# Mutating a minibinder against YtrA

The target is YtrA, a helix-turn-helix transcriptional repressor from Actinomycetota. The binding site is mostly helical, taking in Phe14, Arg40 and much of the stretch from Val50 to Arg61, along with Val68 on a strand and Asn49 and Arg70 in loops.

Target sequence: MLITVDPTSAVPLFDQIATAVRLAVVRGELGAGERLPSARELAESLDLNVHTVLHAYRTLREEGLLEVRRGRGATVSTSGGRDFRDLRAALDTLAAEGDRLGLTRQALAGLLTHEETR

The binder has 74 residues and meets YtrA through its second and third helices.

Starting binder: NELEIARAEIRADIEAMIERMKNAKNAEEAEDIDEDTMDELYDKYPSPESVKILEELFDEYSKEIDAVEEELEQ

A model of the two together, with the target as the first chain:
């Protein structure tokens, strides 16, 4: 998996990293128990502050997607593998319905965010 | 003001962290100190404004933090 960031985006860098990892896990590109680079290794690769990457990993740990081990980096949570398969299927179904109804991905994301705040 | 006070407190905590890292036995212990301090600070200062300050200050100190860890790896 290759992670890239856009420093010119309005989206904070840690959030871009977290999103990239989250997508890779949900899409099955990173399997349960698979090891991610250490925060330092990833930060060097991206030419970023290591604390930006640590913030992203912390976010994913709090979401239950990663298990973060001091000094050993992060691994994809083993308890969430089956849930991600079902989530991936649901996302595919949502995308298909959006296509059928002429709703963009951005519109679908807005519906999810709107429901969360109401 | 409250944000100026938080900035000063966070800066002091990061500087204290760096001193603890300098006294670590090895790079692994220094990394543990860095990660523990970061987790504690983000828990202590969770507001969006505070998170921005944390990111700014960790960026400000990043070269010093990296240098400490690199020296201990030797």
């Amino acid at each position: 998996m290759l992670i890239t960031v856009d420093p010119t985006s309005a989206v904070p860098l840690f959030d871009q990293i977290a999103t990239a990892v989250r997508l890779a896990v949900v899409r099955g590109e990173l399997g349960a128990g698979e090891r991610l680079p250490s925060a330092r290794e990833l930060a060097e690769s991206l030419d970023l502050n290591v604390h930006t990457v640590l913030h992203a990993y912390r976010t994913l740990r709090e979401e239950g997607l990663l298990e973060v081990r001091r000094g050993r980096g992060a691994t994809v949570s083993t308890s969430g593998g089956r849930d991600f398969r079902d989530l991936r299927a649901a996302l595919d179904t949502l995308a298909a319905e959006g296509d059928r109804l002429g709703l963009t991905r951005q519109a679908l994301a807005g519906l999810l965010t709107h429901e969360e705040t109401r | 003001n409250e944000l100026e006070i938080a900035r000063a407190e966070i800066r002091a905590d990061i500087e204290a962290m760096i001193e603890r890292m300098k006294n670590a036995k090895n790079a692994e212990e220094a990394e543990d100190i860095d990660e523990d301090t970061m987790d504690e600070l983000y828990d202590k200062y969770p507001s969006p404004e505070s998170v921005k300050i944390l990111e700014e200050l960790f960026d400000e100190y990043s070269k010093e933090i990296d240098a400490v860890e690199e020296e201990l790896e030797q």

All structures and binding outcomes here are computational estimates, and none has been measured. Mutations are always in the binder, and each mutant is compared with the parent sequence, the best design up to that point.

## D39F and E55H

Problem: What happens when two acidic residues change through D39F and E55H?

Solution: Predicted affinity increases, and this mutant becomes the parent sequence. On helix 2, Asp39 forms salt bridges with YtrA's Arg58 and Arg61, whereas Phe39 packs against both, plus Leu54, Tyr57 and Val68. On helix 3, His55 rests against the target's own His55, replacing a hydrogen bond from Glu55. An aromatic ring plausibly suits the nonpolar patch beside the arginines, but the pose also shifts, and neither mutation can take sole credit.

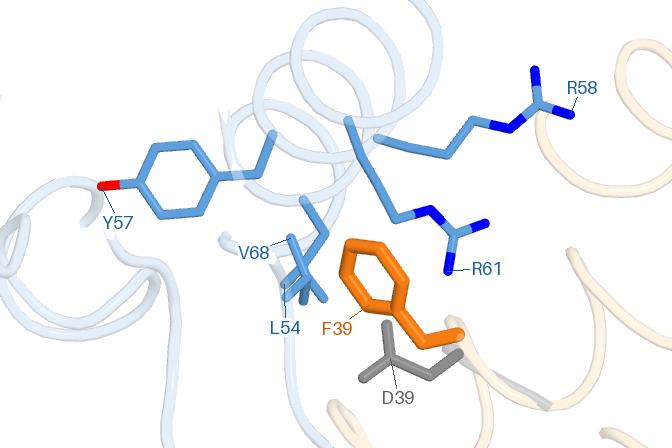
D39F by target Leu54, Tyr57, Arg58, Arg61 and Val68, with the old binder overlaid on the new pose (old side chain gray, new orange, target blue). Here and below, any dashes link polar atoms that lie close in one sampled model; the text counts only contacts that most of the models share.

## D36N and F39T

Problem: How do D36N and F39T fare together?

Solution: The mutant scores far below the parent sequence, with no reliable pose. In the parent, Asp36 touches target Arg70 and hydrogen-bonds to the Gly71 backbone. Asparagine removes its charge, while threonine is probably too small to cover Phe39's patch. Either could be responsible.

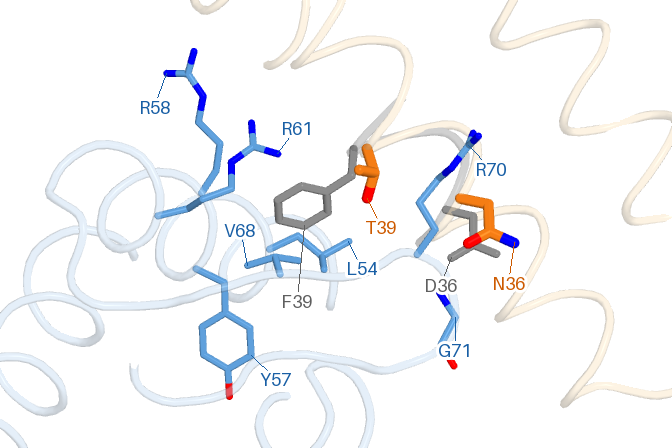
F39T and D36N overlaid on the parent's pose, by target Leu54, Tyr57, Arg58, Arg61, Val68, Arg70 and Gly71.

## M38V

Problem: What does M38V do on helix 2?

Solution: It is predicted to weaken binding greatly, and the model cannot place the binder with confidence. Met38 lies against target His51 and Leu54. Short, branched valine probably lacks that reach and is also less comfortable in a helix.

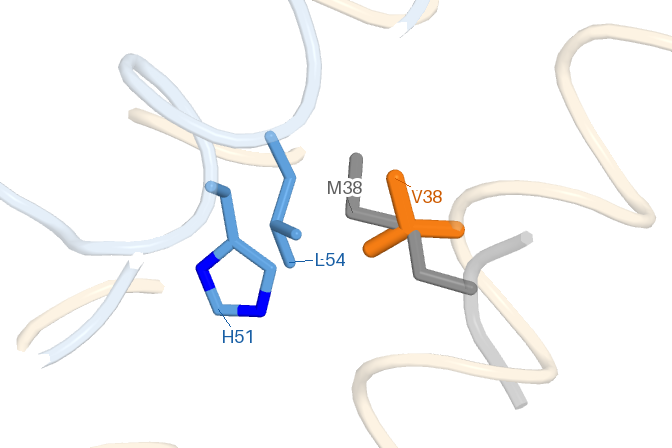
M38V beside target His51 and Leu54.

## D36L and M38W

Problem: What about the larger side chains of D36L and M38W?

Solution: The predicted effect is strongly negative, again without a dependable pose. Rigid tryptophan may not fit where flexible methionine meets target His51 and Leu54. Leucine also cannot make Asp36's hydrogen bond to target Gly71, so the cause remains ambiguous.

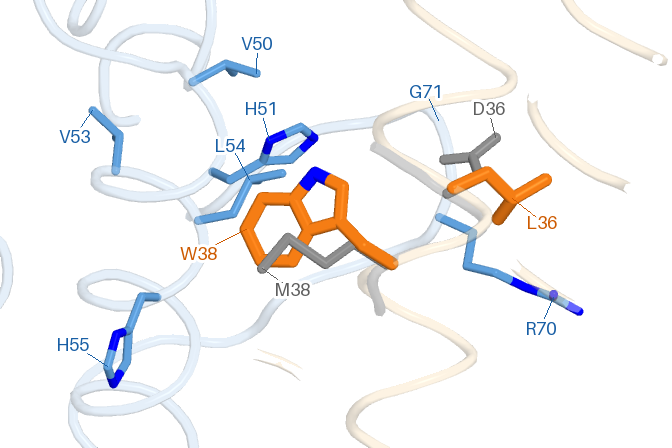
M38W and D36L overlaid on the parent's pose, near target Val50, His51, Val53, Leu54, His55, Arg70 and Gly71.

## Y42F

Problem: Does removing a hydroxyl through Y42F matter?

Solution: Y42F is expected to help and is carried forward. Tyr42 packs against target Arg58, while Phe42 also reaches target His55. Elsewhere, the binder's Pro46 gains a backbone hydrogen bond to Arg58, its Val51 meets target His55, and its His55 meets Phe14. Losing the hydroxyl may let the surfaces settle closer.

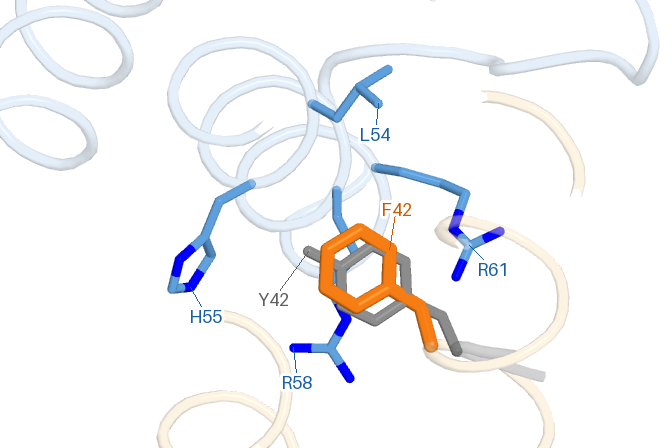
Y42F among target Leu54, His55, Arg58 and Arg61.

## F39W

Problem: What follows from enlarging the ring with F39W?

Solution: Predicted affinity rises, so Trp39 joins the parent sequence. It touches the same target residues as Phe39: Leu54, Tyr57, Arg58, Arg61 and Val68. The broader indole presumably covers them more fully, outweighing a lost salt bridge between binder Glu69 and target Arg40.

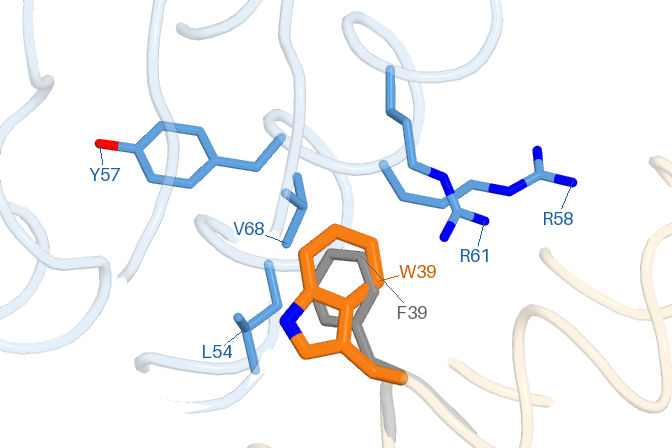
F39W against target Leu54, Tyr57, Arg58, Arg61 and Val68.

## D34N and H55N

Problem: How does the binder respond to D34N with H55N?

Solution: Predicted affinity decreases sharply. Asp34 packs against and hydrogen-bonds to target His51, but Asn34 has no stable contact. The binder's His55 touches target Phe14, His51, Thr52 and His55, hydrogen-bonding to the last two, while Asn55 keeps only His55. Both changes thin the contacts around target His51, which may explain the drop.

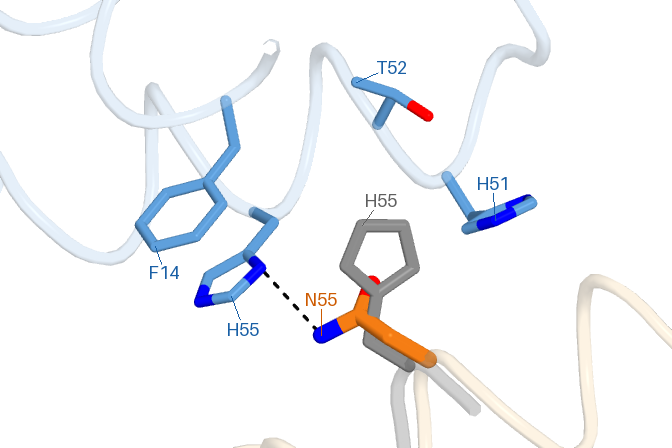
H55N near target Phe14, His51, Thr52 and His55.

## F58N

Problem: What is the effect of F58N on helix 3?

Solution: This mutant scores well below the parent sequence. Like Phe58, Asn58 touches target His51, and it adds a hydrogen bond to target His55. However, the binder's His55 loses its packing against His51 and Thr52, suggesting that the phenyl ring supports its neighbor.

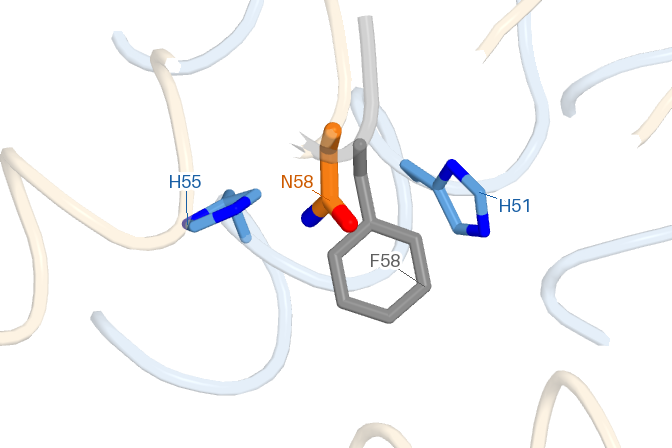
F58N beside target His51 and His55.

## F42W and H55M

Problem: How does F42W combine with H55M?

Solution: The pair is expected to hurt. Trp42 retains Phe42's contacts with target Leu54, His55 and Arg58. Met55 still touches both target histidines, but gives up Phe14, Thr52 and the hydrogen bonds. Those losses could matter, as could the extra bulk at position 42.

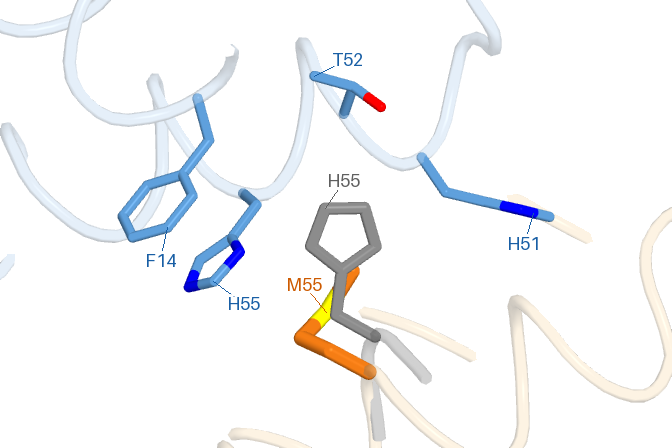
H55M near target Phe14, His51, Thr52 and His55.

## D34N

Problem: What does D34N do alone?

Solution: It is predicted to weaken binding, though less than when paired with H55N. Asn34 loses the hold on target His51 and only grazes Val50. Binder Ile65 also leaves His51, and a new hydrogen bond from binder Asp59 apparently fails to compensate. The charged carboxylate seems the better partner for this histidine.

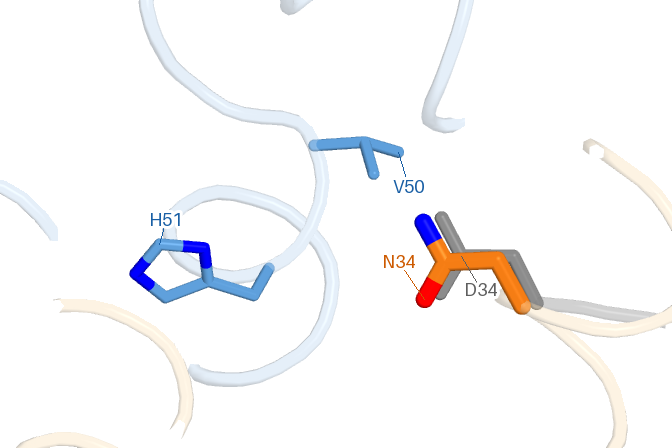
D34N beside target Val50 and His51.

## S62R

Problem: What comes of placing a long, charged side chain on helix 3 with S62R?

Solution: Predicted affinity falls steeply. Ser62 just brushes target Asn49, and Arg62 packs against it. Meanwhile, binder Phe42 loses target His55, and binder His55 loses packing with His51 and Thr52. The bulky arginine may nudge the binder out of position.

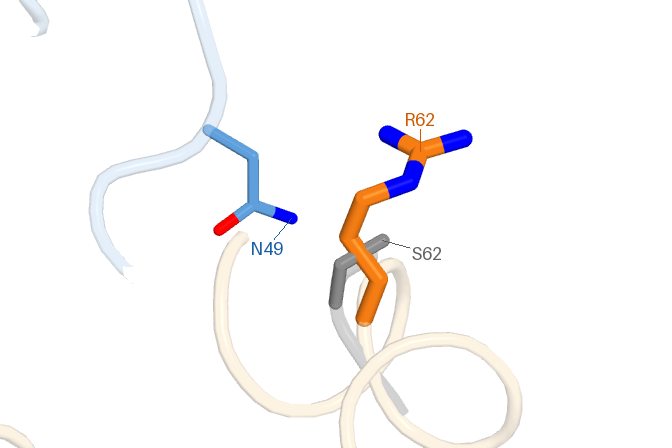
S62R next to target Asn49.

## E40D and H55Q

Problem: How do E40D and H55Q perform together?

Solution: The mutant scores about level with the parent sequence, which stays. Asp40 preserves Glu40's salt bridge to target Arg70. Gln55 keeps only target His55, much as Asn55 does, so the histidine's wider contacts are not always needed. New salt bridges from binder Asp34 and Glu69 to target Arg40 may offset the loss.

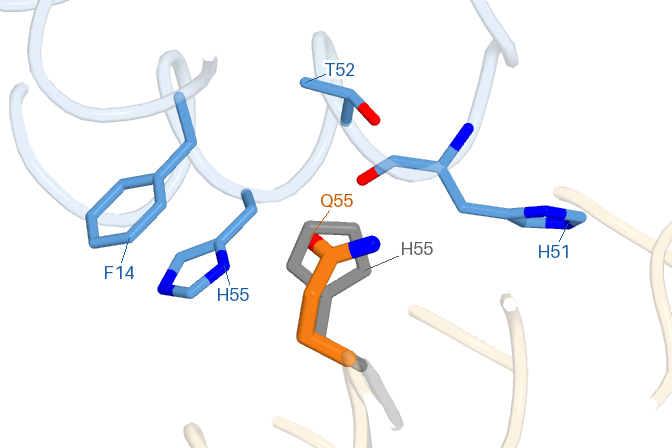
H55Q near target Phe14, His51, Thr52 and His55.

## E31Y and E40Y

Problem: What happens when E31Y and E40Y replace two glutamates on helix 2?

Solution: Predicted affinity is essentially unchanged, and neither is kept. Tyr31 still packs against target Arg40, with a hydrogen bond replacing the salt bridge. Tyr40 loses the bridge to target Arg70 and finds no lasting partner. Neither charge pair appears essential here.

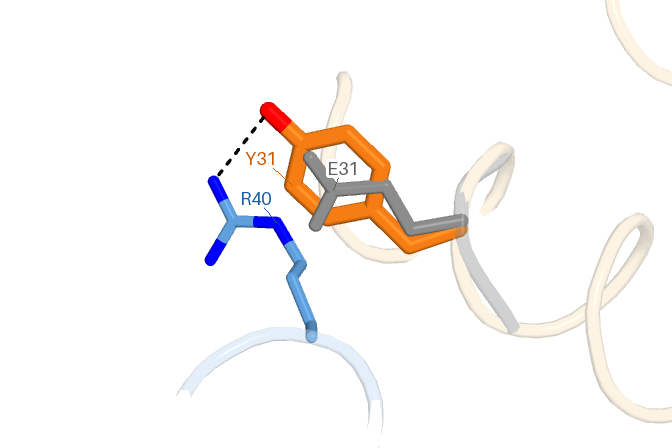
E31Y beside target Arg40.

## L54A

Problem: Does trimming helix 3 with L54A change anything?

Solution: The predicted effect is neutral, and the parent sequence stands. Neither leucine nor alanine consistently touches YtrA here. The adjacent binder His55 loses target Phe14, apparently at little cost.

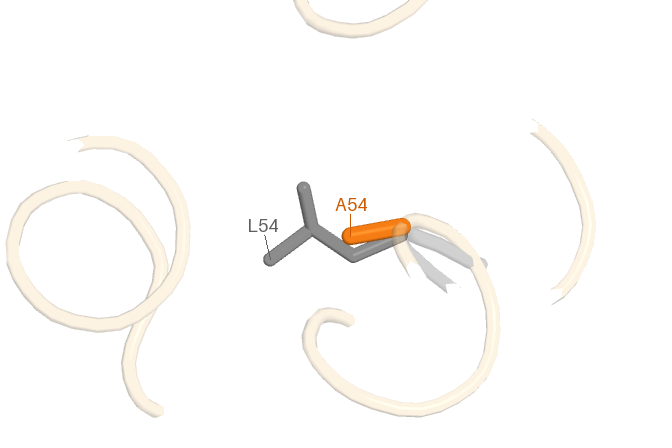
L54A, with no target residue close enough to draw.

## W39F and E40A

Problem: What results from combining W39F with E40A?

Solution: The pair is expected to hurt badly, and no convincing pose emerges. It shrinks the ring on YtrA's Leu54, Tyr57 and Val68 patch and removes the salt bridge to Arg70. Yet Phe39 serves in earlier parents, and the Tyr40 mutant tolerates losing that bridge. The contacts do not explain so large a drop.

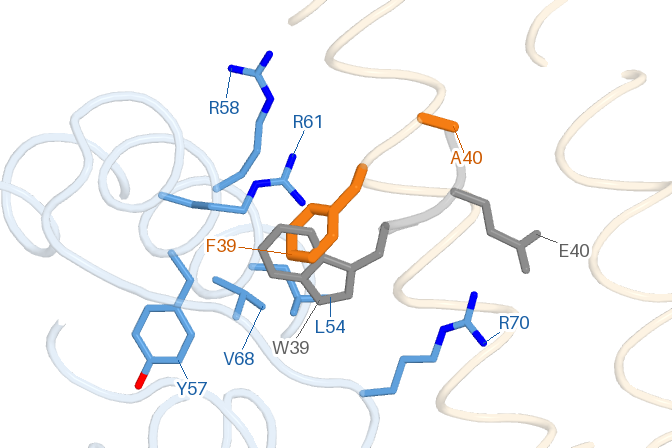
W39F and E40A by target Leu54, Tyr57, Arg58, Arg61, Val68 and Arg70.

## R20A

Problem: What does R20A do on helix 1?

Solution: Predicted affinity holds about steady, and the mutation is not adopted. Neither residue has a persistent target contact. The bridge between binder Glu40 and target Arg70 disappears, again without evident cost.

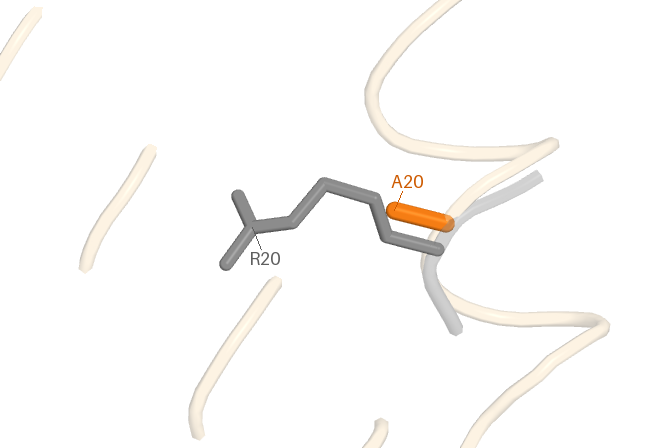
R20A, with no target residue near enough to show.

## What YtrA wants from a binder

The best design is the F39W mutant, carrying D39W, Y42F and E55H relative to the start. It scores far above the starting binder, with a confidently predicted interface.

Final binder: NELEIARAEIRADIEAMIERMKNAKNAEEAEDIDEDTMWELFDKYPSPESVKILHELFDEYSKEIDAVEEELEQ

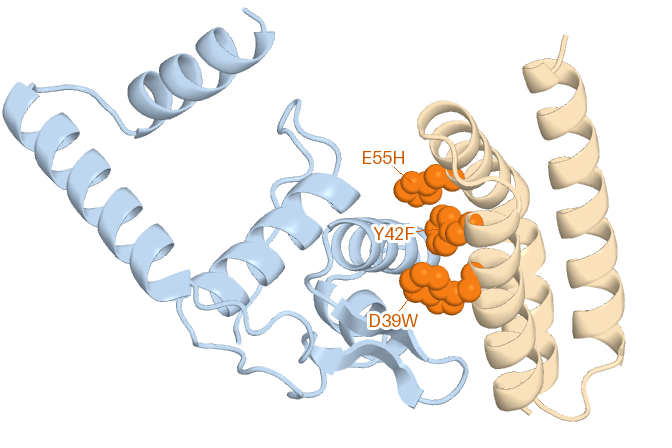
The final complex, with YtrA pale blue, the binder pale orange and the changed side chains as orange spheres.

The predictions favor a large aromatic at binder position 39, preferably tryptophan, over YtrA's Leu54, Tyr57, Val68 and nearby arginines. They favor phenylalanine at 42, against target His55 and Arg58. Around target His51, they prefer aspartate at 34, flexible methionine at 38 and phenylalanine at 58. Histidine at 55 reaches both target histidines, although glutamine is tolerated alongside E40D.

The modelled interface is more forgiving at binder positions 20, 31 and 54, and sometimes at 40. The predictions argue against shortening Met38, neutralizing Asp34, replacing Phe58 with a small polar residue, or putting bulky arginine at 62.